Designing an antibody Fv against an ankyrin repeat-containing protein from Bdellovibrionota

Target sequence: MSAGDWKDLFRAVQENNLPMVKYHVDAAVDLDYQHPEILTTPLVEAIKQGHDEIAIYLINSGASLTVRSELEGLLPLEAAKKWQRQGLKLLILENGGGKKGSSLSRWLDRLLPF

Starting heavy (HC) and light (LC) chains, each numbered sequentially: VH: EVQLVESGGGLVQPGKSLKLSCEASGFTVIFHEMHWVRQAPGRGLESVAYISPLRGTTKYADAVKGRFTVSRDNAKNLLFLQMNILKSEDTAMYYCARLHHKRMYWGQGTMVTVSS VL: DIQMTQSPSSLPASLGDRVTINCQASQDISINLNWYQQKPGKAPKLLIYYADRLKDGVPSRFSGSGSGRDSSFTISSLESEDIGSYYCQQSKEVPFTFGPGTKLEIK

Structure prediction before any mutation:
């Protein structure tokens, strides 16, 4: 089934094709996989490319906020900061990016203006 | 904690208007797919209206197109349903709902009764 | 719009029975199907999403299956607290649409 092909999902993210992203996500593709030839997640790619509606869709579909992109070396929150996506920063923090429990949580609170 | 609280229901006469509100807490409405769903007494569930994240693209059930309008107040984190030219068949419990991780989460509902 | 059907519309059953409710979509929805339970006077309660995944806290006697256009919902051993109406709902495309419901009654 071509629905659920991770590379097709990733291409749809790069092309800002929200309908096709929805098509593949609805087939329960692994949103957090990083293909060895690509080394990044669909979410970090959407943030990097400034495709806010796709990034929101991926987050709201359960894409991990704690998987670090191998290529970029960034968590989704760090990517949103680097590429100045202020709305995505807020959404990521709303979904637990600022939860207490570790020094990382306190670090993020101090380093990321909100 | 995530909550959805509907209000604004009541008894209205046919042909009149009513505006429902949904107060959301624990999340920011503009970032989520939001829905209105209704249920007439003794009947099944019927989707009424939808609004997309950010851009706010709307979709409506055929029975309400041209009469109902979904909208948001992002500063107050509210979702609205403006219901015009009300008919007796619009009598129903109206629920505000958020789609999250493919699962729809509902408020408690507000009752709208359209009767002479 | 994707039309949903359900059978049976009414289902009298005895405690301990295995109960099955069927749902059919007018087009392929893959696994994008939810099942809800509704008690009189209450909002619908999600039981199953993605056709076969139990929501946290839902008893294991509830299960779902299916893909494509056909899905089913099963209660392995009916309990008195299971009385109510059951609805399937496609979650593939907006507007999301519901089956007409199955009223489950203890006889």
């Amino acid at each position: 089934m071509s629905a659920g092909d991770w590379k097709d999902l990733f291409r749809a993210v790069q092309e800002n094709n929200l309908p096709m992203v929805k098509y593949h996500v609805d087939a329960a593709v692994d949103l957090d996989y990083q293909h060895p030839e690509i080394l990044t997640t669909p979410l970090v790619e959407a943030i990097k490319q400034g495709h806010d509606e796709i990034a929101i869709y991926l987050i709201n579909s359960g894409a991990s906020l704690t998987v670090r992109s191998e290529l970029e070396g960034l968590l989704p929150l760090e990517a949103a900061k680097k590429w100045q996506r202020q709305g995505l920063k807020l959404l990521i923090l709303e979904n637990g990016g600022g939860k207490k429990g570790s020094s990382l949580s306190r670090w993020l609170d101090r380093l990321l203006p909100f | 904690e995530v909550q959805l609280v509907e209000s604004g229901g009541g008894l209205v006469q046919p042909g009149k208007s009513l505006k429902l509100s949904c107060e959301a807490s624990g999340f920011t409405v503009i970032f989520h797919e939001m829905h209105w769903v209704r249920q007439a007494p003794g009947r099944g569930l019927e989707s009424v209206a939808y609004i997309s994240p950010l851009r706010g693209t709307t979709k409506y059930a055929d029975a309400v197109k041209g009469r109902f309008t979904v909208s948001r107040d992002n500063a107050k984190n509210l979702l609205f349903l403006q219901m015009n030219i009300l008919k007796s068949e619009d009598t129903a419990m109206y629920y505000c709902a958020r789609l999250h991780h493919k699962r729809m989460y509902w408020g408690q509902g507000t009752m709208v009764t359209v009767s002479s | 719009d994707i039309q949903m059907t359900q059978s049976p519309s009414s289902l009298p059953a005895s405690l301990g029975d295995r109960v099955t409710i069927n749902c059919q979509a007018s087009q392929d929805i893959s696994i994008n199907l939810n099942w809800y339970q509704q008690k009189p006077g209450k909002a619908p309660k999600l039981l199953i999403y993605y056709a076969d995944r139990l929501k946290d806290g839902v008893p294991s006697r509830f299960s779902g299956s299916g893909s494509g256009r056909d899905s089913s919902f099963t209660i392995s051993s009916l309990e008195s607290e299971d009385i109510g109406s059951y609805y399937c709902q496609q979650s593939k495309e907006v507007p999301f649409t519901f089956g007409p419901g199955t009223k489950l009654e203890i006889k």

All structures and binding effects described here are computed predictions, not measurements.

What happens when HC phenylalanine 27 to methionine is paired with HC arginine 55 to proline? The variant is a poorer predicted binder than the starting design and is dropped. HC Arg55 forms a salt bridge with the target's Glu53, which uncharged proline cannot keep. That loss is the likelier cause, since either residue at HC 27 only grazes target Glu94.

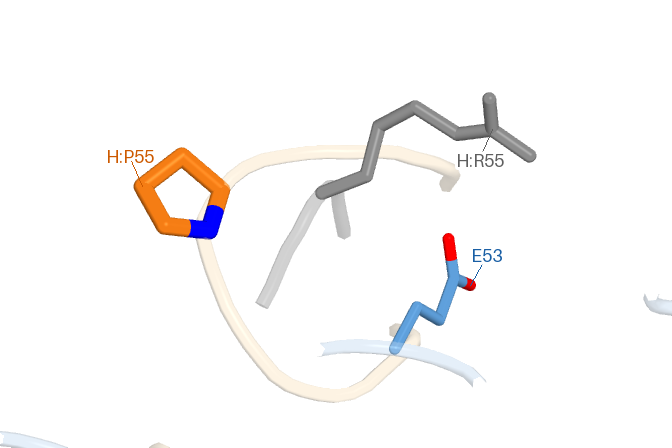
HC arginine 55 to proline near target Glu53, with the old side chain gray, the new one orange and target residues blue. Each close-up shows one of several predicted models, with close polar atoms joined by dashes; the text follows the consensus of the predictions, so the two can differ.

How do HC histidine 32 to tyrosine and HC histidine 100 to phenylalanine fare? The pair is computed to be favorable and is carried forward. Both histidines hardly reach the target. In a shifted pose, HC Tyr32 in CDR-H1 lies against target Asn60 and Leu91 and hydrogen-bonds to Glu94 and Asn95, while HC Phe100 in CDR-H3 rests on target Asn60 and Asn95. The larger rings probably fill space that histidine leaves open.

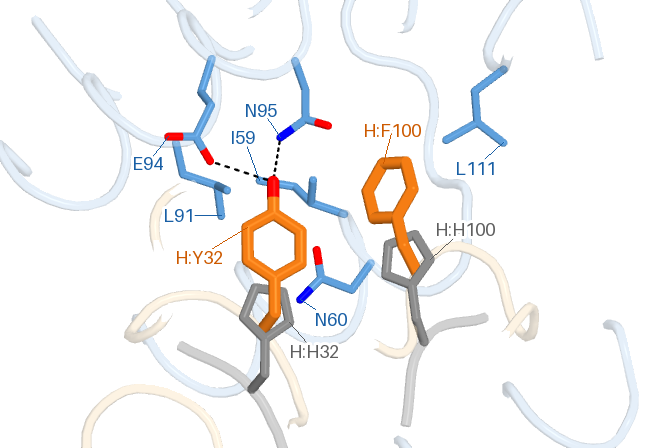
HC histidine 32 to tyrosine and histidine 100 to phenylalanine, with target Asn60, Leu91, Glu94 and Asn95.

What about HC proline 53 to tryptophan with LC isoleucine 31 to valine? This variant is expected to be a much weaker binder and is discarded. HC Pro53 sits against target Ile56, and tryptophan adds contacts with Glu53, Tyr57 and Asn60. However, the pose moves, HC Leu54 leaves target Asp52, and HC Lys102 loses its hydrogen bond to target Tyr57. LC 31 gives up only a faint touch, so the bulky indole may be disturbing the fit.

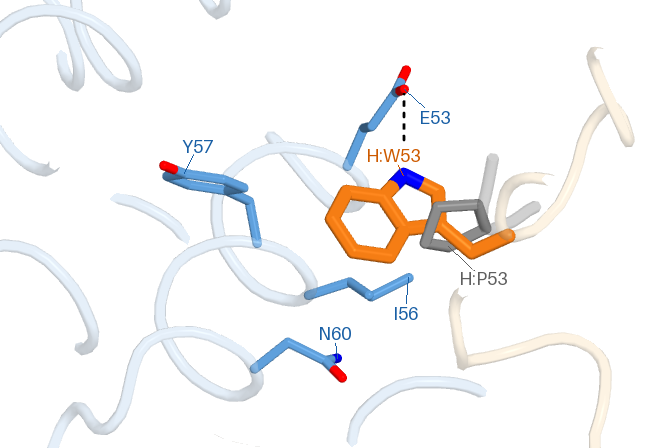
HC proline 53 to tryptophan, with target Glu53, Ile56, Tyr57 and Asn60.

What follows from combining HC arginine 55 to lysine, HC histidine 101 to arginine, HC arginine 103 to lysine and LC arginine 53 to lysine? The result is a better predicted binder and becomes the best design so far. HC Arg101 keeps histidine's hydrogen bond to the target's Ile59 backbone and also reaches the backbone of Ala63. As the pose shifts, HC Glu33 bonds to target Asn60 and HC Phe100 meets target Ile59. These gains apparently outweigh losses that include the salt bridges from HC 55 to target Glu53 and from HC Lys102 to target Asp26. Neither HC Lys103 nor LC Lys53 holds a steady contact.

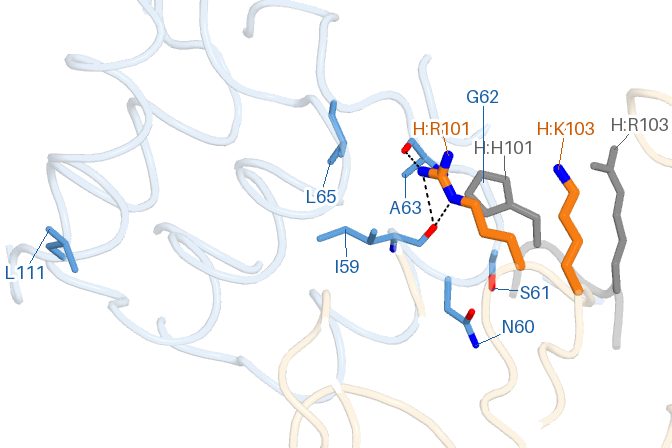
HC histidine 101 to arginine and arginine 103 to lysine, with target Ile59, Asn60, Gly62 and Ala63.

How does the design respond to HC threonine 28 to tyrosine and HC phenylalanine 100 to asparagine? The mutations are computed to be strongly unfavorable and are not kept. No reliable pose emerges, so the new contacts are unknown. The variant replaces both a small hydrogen-bonding partner for target Glu94 and the ring covering target Ile59, Asn60 and Asn95, and either could matter.

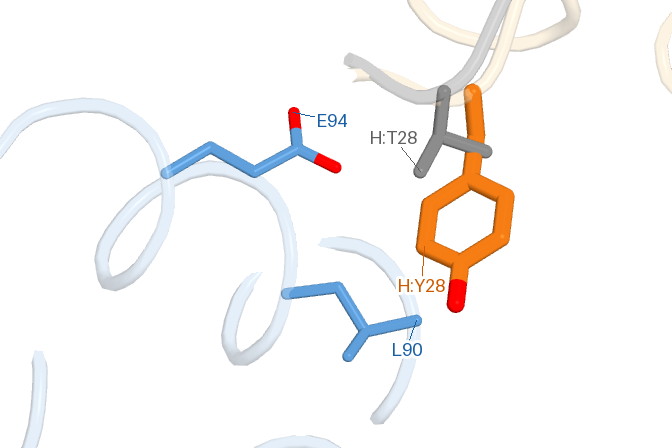
HC threonine 28 to tyrosine near target Leu90 and Glu94, with the variant laid onto the earlier design's pose.

What is the effect of HC glutamate 33 to aspartate with LC phenylalanine 96 to valine? The variant is expected to be a stronger binder, and both mutations stay. The shorter HC Asp33 hydrogen-bonds to target Asn60 just as glutamate does, and neither residue at LC 96 has a lasting target contact. The contacts do not explain the gain.

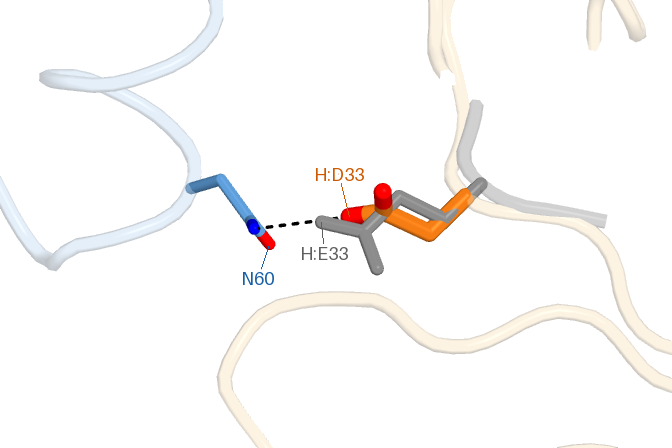
HC glutamate 33 to aspartate beside target Asn60.

What do HC threonine 57 to glutamate and LC proline 95 to leucine do? Predicted binding is about the same, so the best design so far stands. Neither position engages the target before or after. HC Lys55 gains a salt bridge to target Glu53, with no evident net benefit.

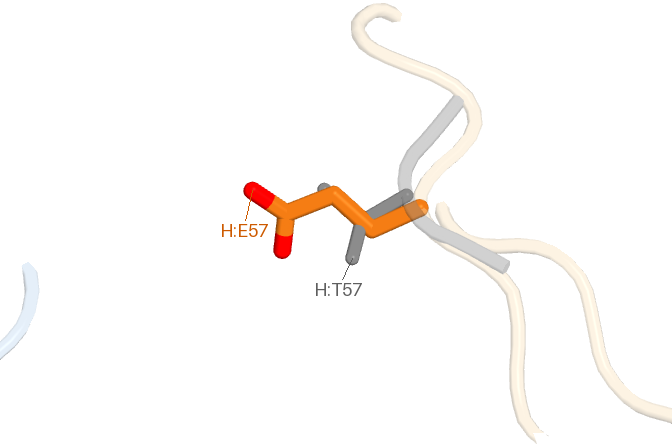
HC threonine 57 to glutamate, with no target residue near enough to be drawn.

How does HC leucine 54 to valine work out alongside HC phenylalanine 100 to methionine? This is a far poorer predicted binder and is set aside. HC Leu54 in CDR-H2 lies along target Asp52, Glu53 and Ile56, whereas the shorter valine only brushes the last two. HC Met100 retains target Asn60 and Asn95 but loses Ile59. Both replacements are hydrophobic, which suggests that reach and shape matter too.

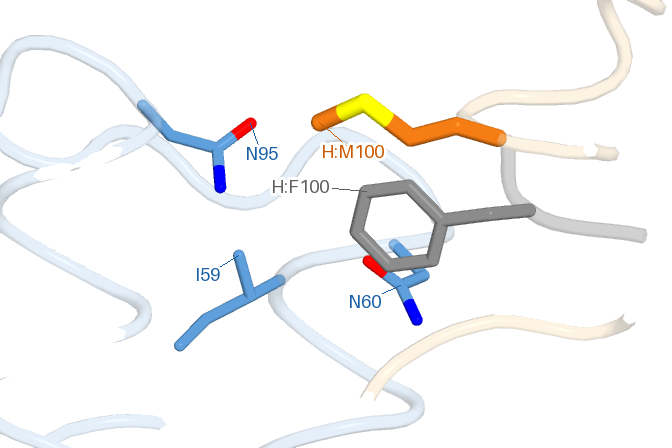
HC phenylalanine 100 to methionine, with target Ile59, Asn60 and Asn95.

What if HC arginine 101 to histidine comes with LC valine 94 to threonine? The pair is computed to be unfavorable and is dropped. HC His101 still bonds to the target's Ile59 backbone but no longer to Ala63. HC Asp33 also loses target Asn60, and HC Phe100 loses target Ile59, though HC Phe31 gains target Leu90. Since LC 94 stays off the target, the result points toward arginine's longer reach being useful.

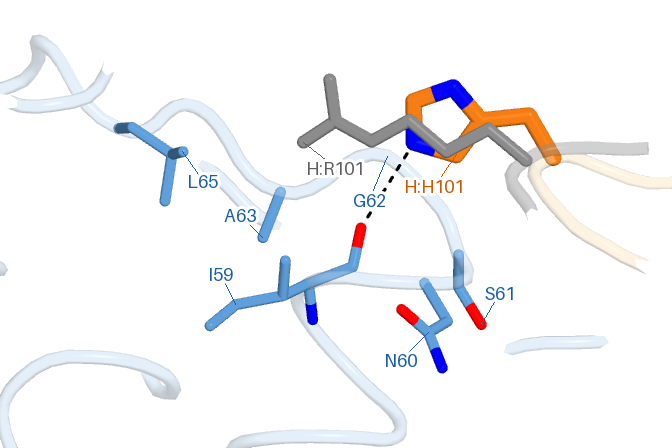
HC arginine 101 to histidine, with target Ile59, Asn60, Gly62 and Ala63.

What comes of HC phenylalanine 31 to methionine plus HC arginine 101 to proline? A much weaker binder is expected, and neither mutation is retained. The model finds no dependable pose. Before the change, HC Phe31 rests on target Gly87 and Leu91, while HC Arg101 hydrogen-bonds along the target backbone. Proline has no hydrogen-bond donor, which may explain part of the decline.

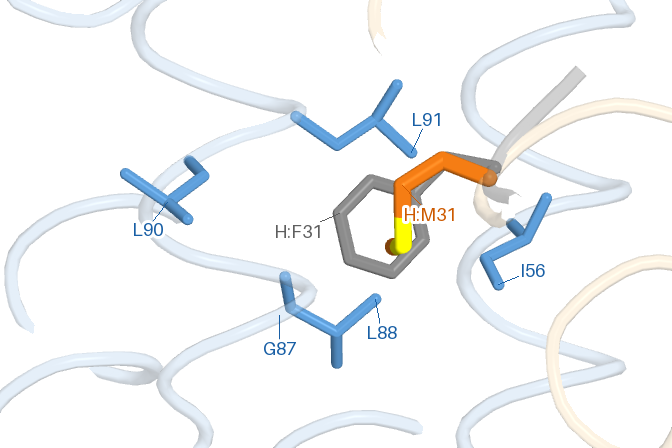
HC phenylalanine 31 to methionine, with target Gly87, Leu90 and Leu91.

How do HC threonine 28 to valine and HC leucine 54 to isoleucine compare with the best design so far? They make a poorer predicted binder and are left behind. Valine resembles threonine in shape but lacks its hydroxyl, and the hydrogen bonds to target Glu94 disappear. HC Ile54 keeps target Glu53 and Ile56 but misses Asp52. HC Phe31, Asp33 and Arg101 also lose contacts, so these modest swaps seem to loosen the wider interface.

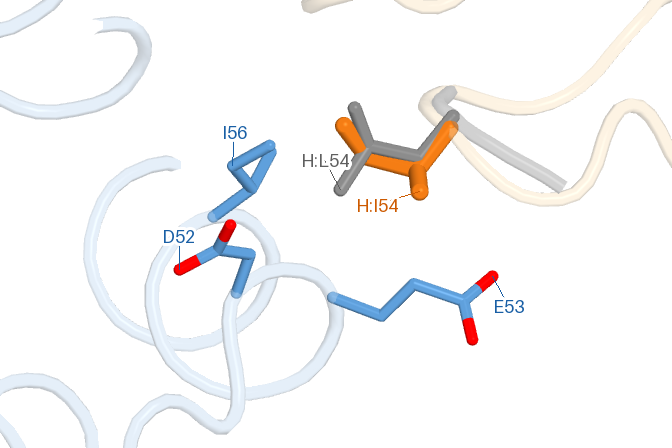
HC leucine 54 to isoleucine, with target Asp52, Glu53 and Ile56.

What results from HC lysine 55 to arginine together with HC phenylalanine 100 to histidine? This return to two starting residues is computed to be highly unfavorable and is not adopted. HC Arg55 restores the salt bridge to target Glu53, but HC His100 loses target Ile59 and scarcely meets Asn60 and Asn95. The bond from HC Asp33 to target Asn60 also goes. The ring's packing appears to be worth more than the salt bridge.

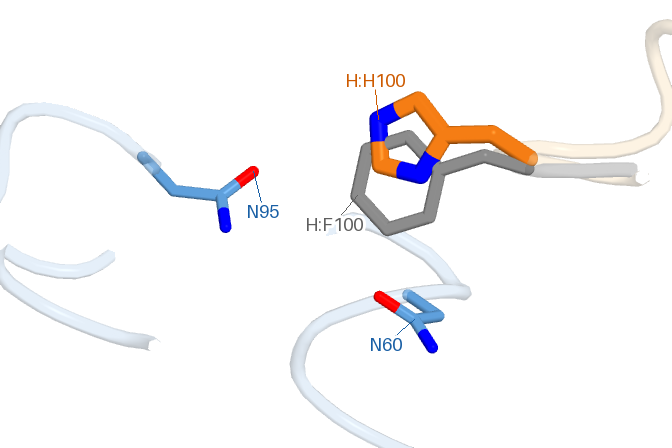
HC phenylalanine 100 to histidine near target Asn60 and Asn95, with the old binder laid onto the new pose.

What about HC valine 29 to isoleucine, LC asparagine 32 to tyrosine, LC serine 91 to isoleucine and LC proline 95 to leucine? Together they are computed to be roughly neutral and are not carried forward. None of the old residues has a steady target contact. Among the new ones, only LC Tyr32 reaches the target, skimming Val25 and Asp26, probably too lightly to matter.

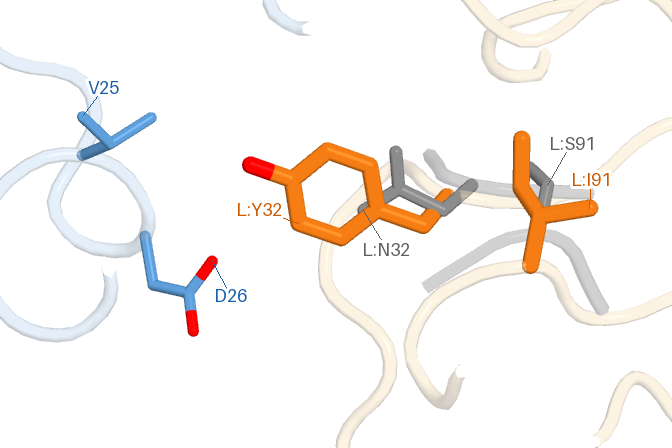
LC asparagine 32 to tyrosine and serine 91 to isoleucine, with target Val25 and Asp26.

How does HC phenylalanine 27 to tryptophan fare with HC threonine 28 to leucine? The variant is expected to be a weaker binder and is dropped. HC Trp27 presses more closely on target Glu94, and HC Leu28 meets target Leu90, but threonine's hydrogen bonds to Glu94 are gone. Added packing seems a poor substitute for a polar partner to this carboxylate.

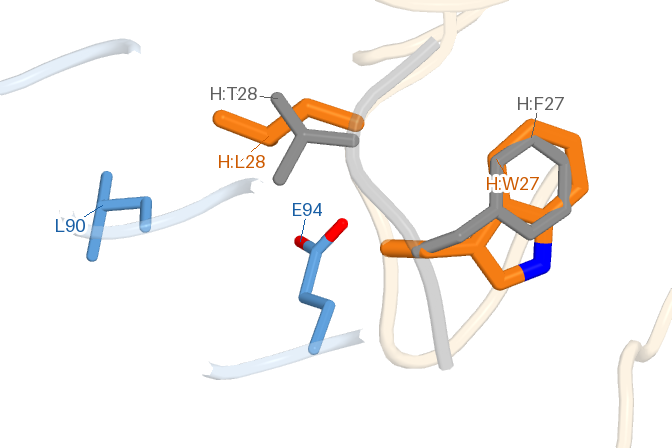
HC threonine 28 to leucine and phenylalanine 27 to tryptophan, with target Leu90 and Glu94.

What happens with HC leucine 99 to threonine and HC arginine 101 to asparagine? The outcome is a much poorer predicted binder, which is not kept. HC 99 loses only a glancing contact with target Asn60. HC Asn101 has a backbone hydrogen bond to target Asn60, but loses the bonds to Ile59 and Ala63 and the packing on Asn60 and Gly62. It is probably too short for this site.

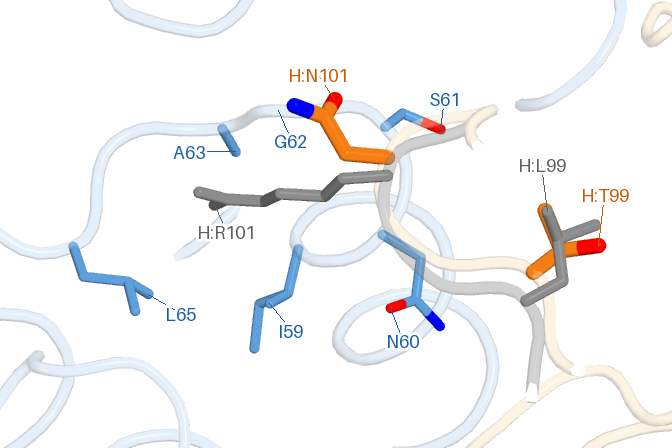
HC arginine 101 to asparagine and leucine 99 to threonine, with target Ile59, Asn60, Gly62 and Ala63.

What is the combined effect of HC tyrosine 32 to tryptophan, HC leucine 54 to isoleucine, HC lysine 55 to tyrosine and HC phenylalanine 100 to serine? It is computed to be very unfavorable, and the variant is discarded. No trustworthy pose is found. The mutations remove the hydroxyl suited to target Glu94 and Asn95, alter the packing around Glu53 and Ile56, and take the ring off Ile59. Their shares cannot be separated.

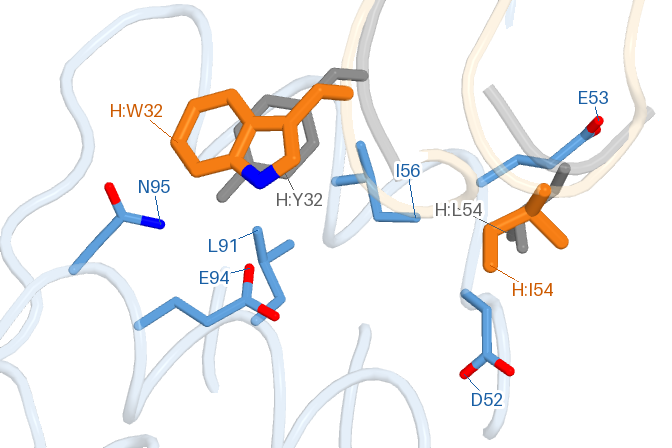
HC tyrosine 32 to tryptophan and leucine 54 to isoleucine near target Glu53, Ile56, Glu94 and Asn95, with the variant laid onto the earlier design's pose.

The best design overall carries HC Tyr32, Asp33, Lys55, Phe100, Arg101 and Lys103, with LC Lys53 and Val96. It is a far better predicted binder than the start, with a confidently modelled interface.

Final sequences: VH: EVQLVESGGGLVQPGKSLKLSCEASGFTVIFYDMHWVRQAPGRGLESVAYISPLKGTTKYADAVKGRFTVSRDNAKNLLFLQMNILKSEDTAMYYCARLFRKKMYWGQGTMVTVSS VL: DIQMTQSPSSLPASLGDRVTINCQASQDISINLNWYQQKPGKAPKLLIYYADKLKDGVPSRFSGSGSGRDSSFTISSLESEDIGSYYCQQSKEVPVTFGPGTKLEIK

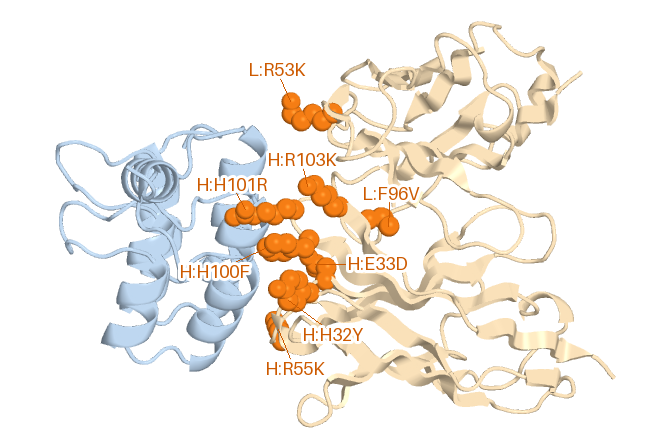
The final complex, with the target pale blue, the binder pale orange and side chains that differ from the start as orange spheres.

What does this target want from a binder? Mutations always come in groups here, so preferences at single positions are inferences. The predictions favor a heavy-chain interface centered on target Asn60, with HC Phe100 covering it along with Ile59 and Asn95, HC Asp33 hydrogen-bonding to it, and the long HC Arg101 reaching the backbone of Ile59 and Ala63. Around target Leu91, Glu94 and Asn95, they favor the hydroxyls of HC Thr28 and Tyr32 and the ring of HC Phe31. Along target Asp52, Glu53 and Ile56, they favor compact HC Pro53, HC Leu54 and a positively charged HC 55, although a salt bridge there appears optional.

The predictions argue against bulk at HC 53, beta-branched residues at HC 54, hydrophobic replacements for HC Thr28, and smaller or more flexible substitutes for HC Phe100. Shortening HC Arg101 is also disfavored. Additional contacts alone do not ensure a better predicted binder, especially when existing ones are lost in exchange.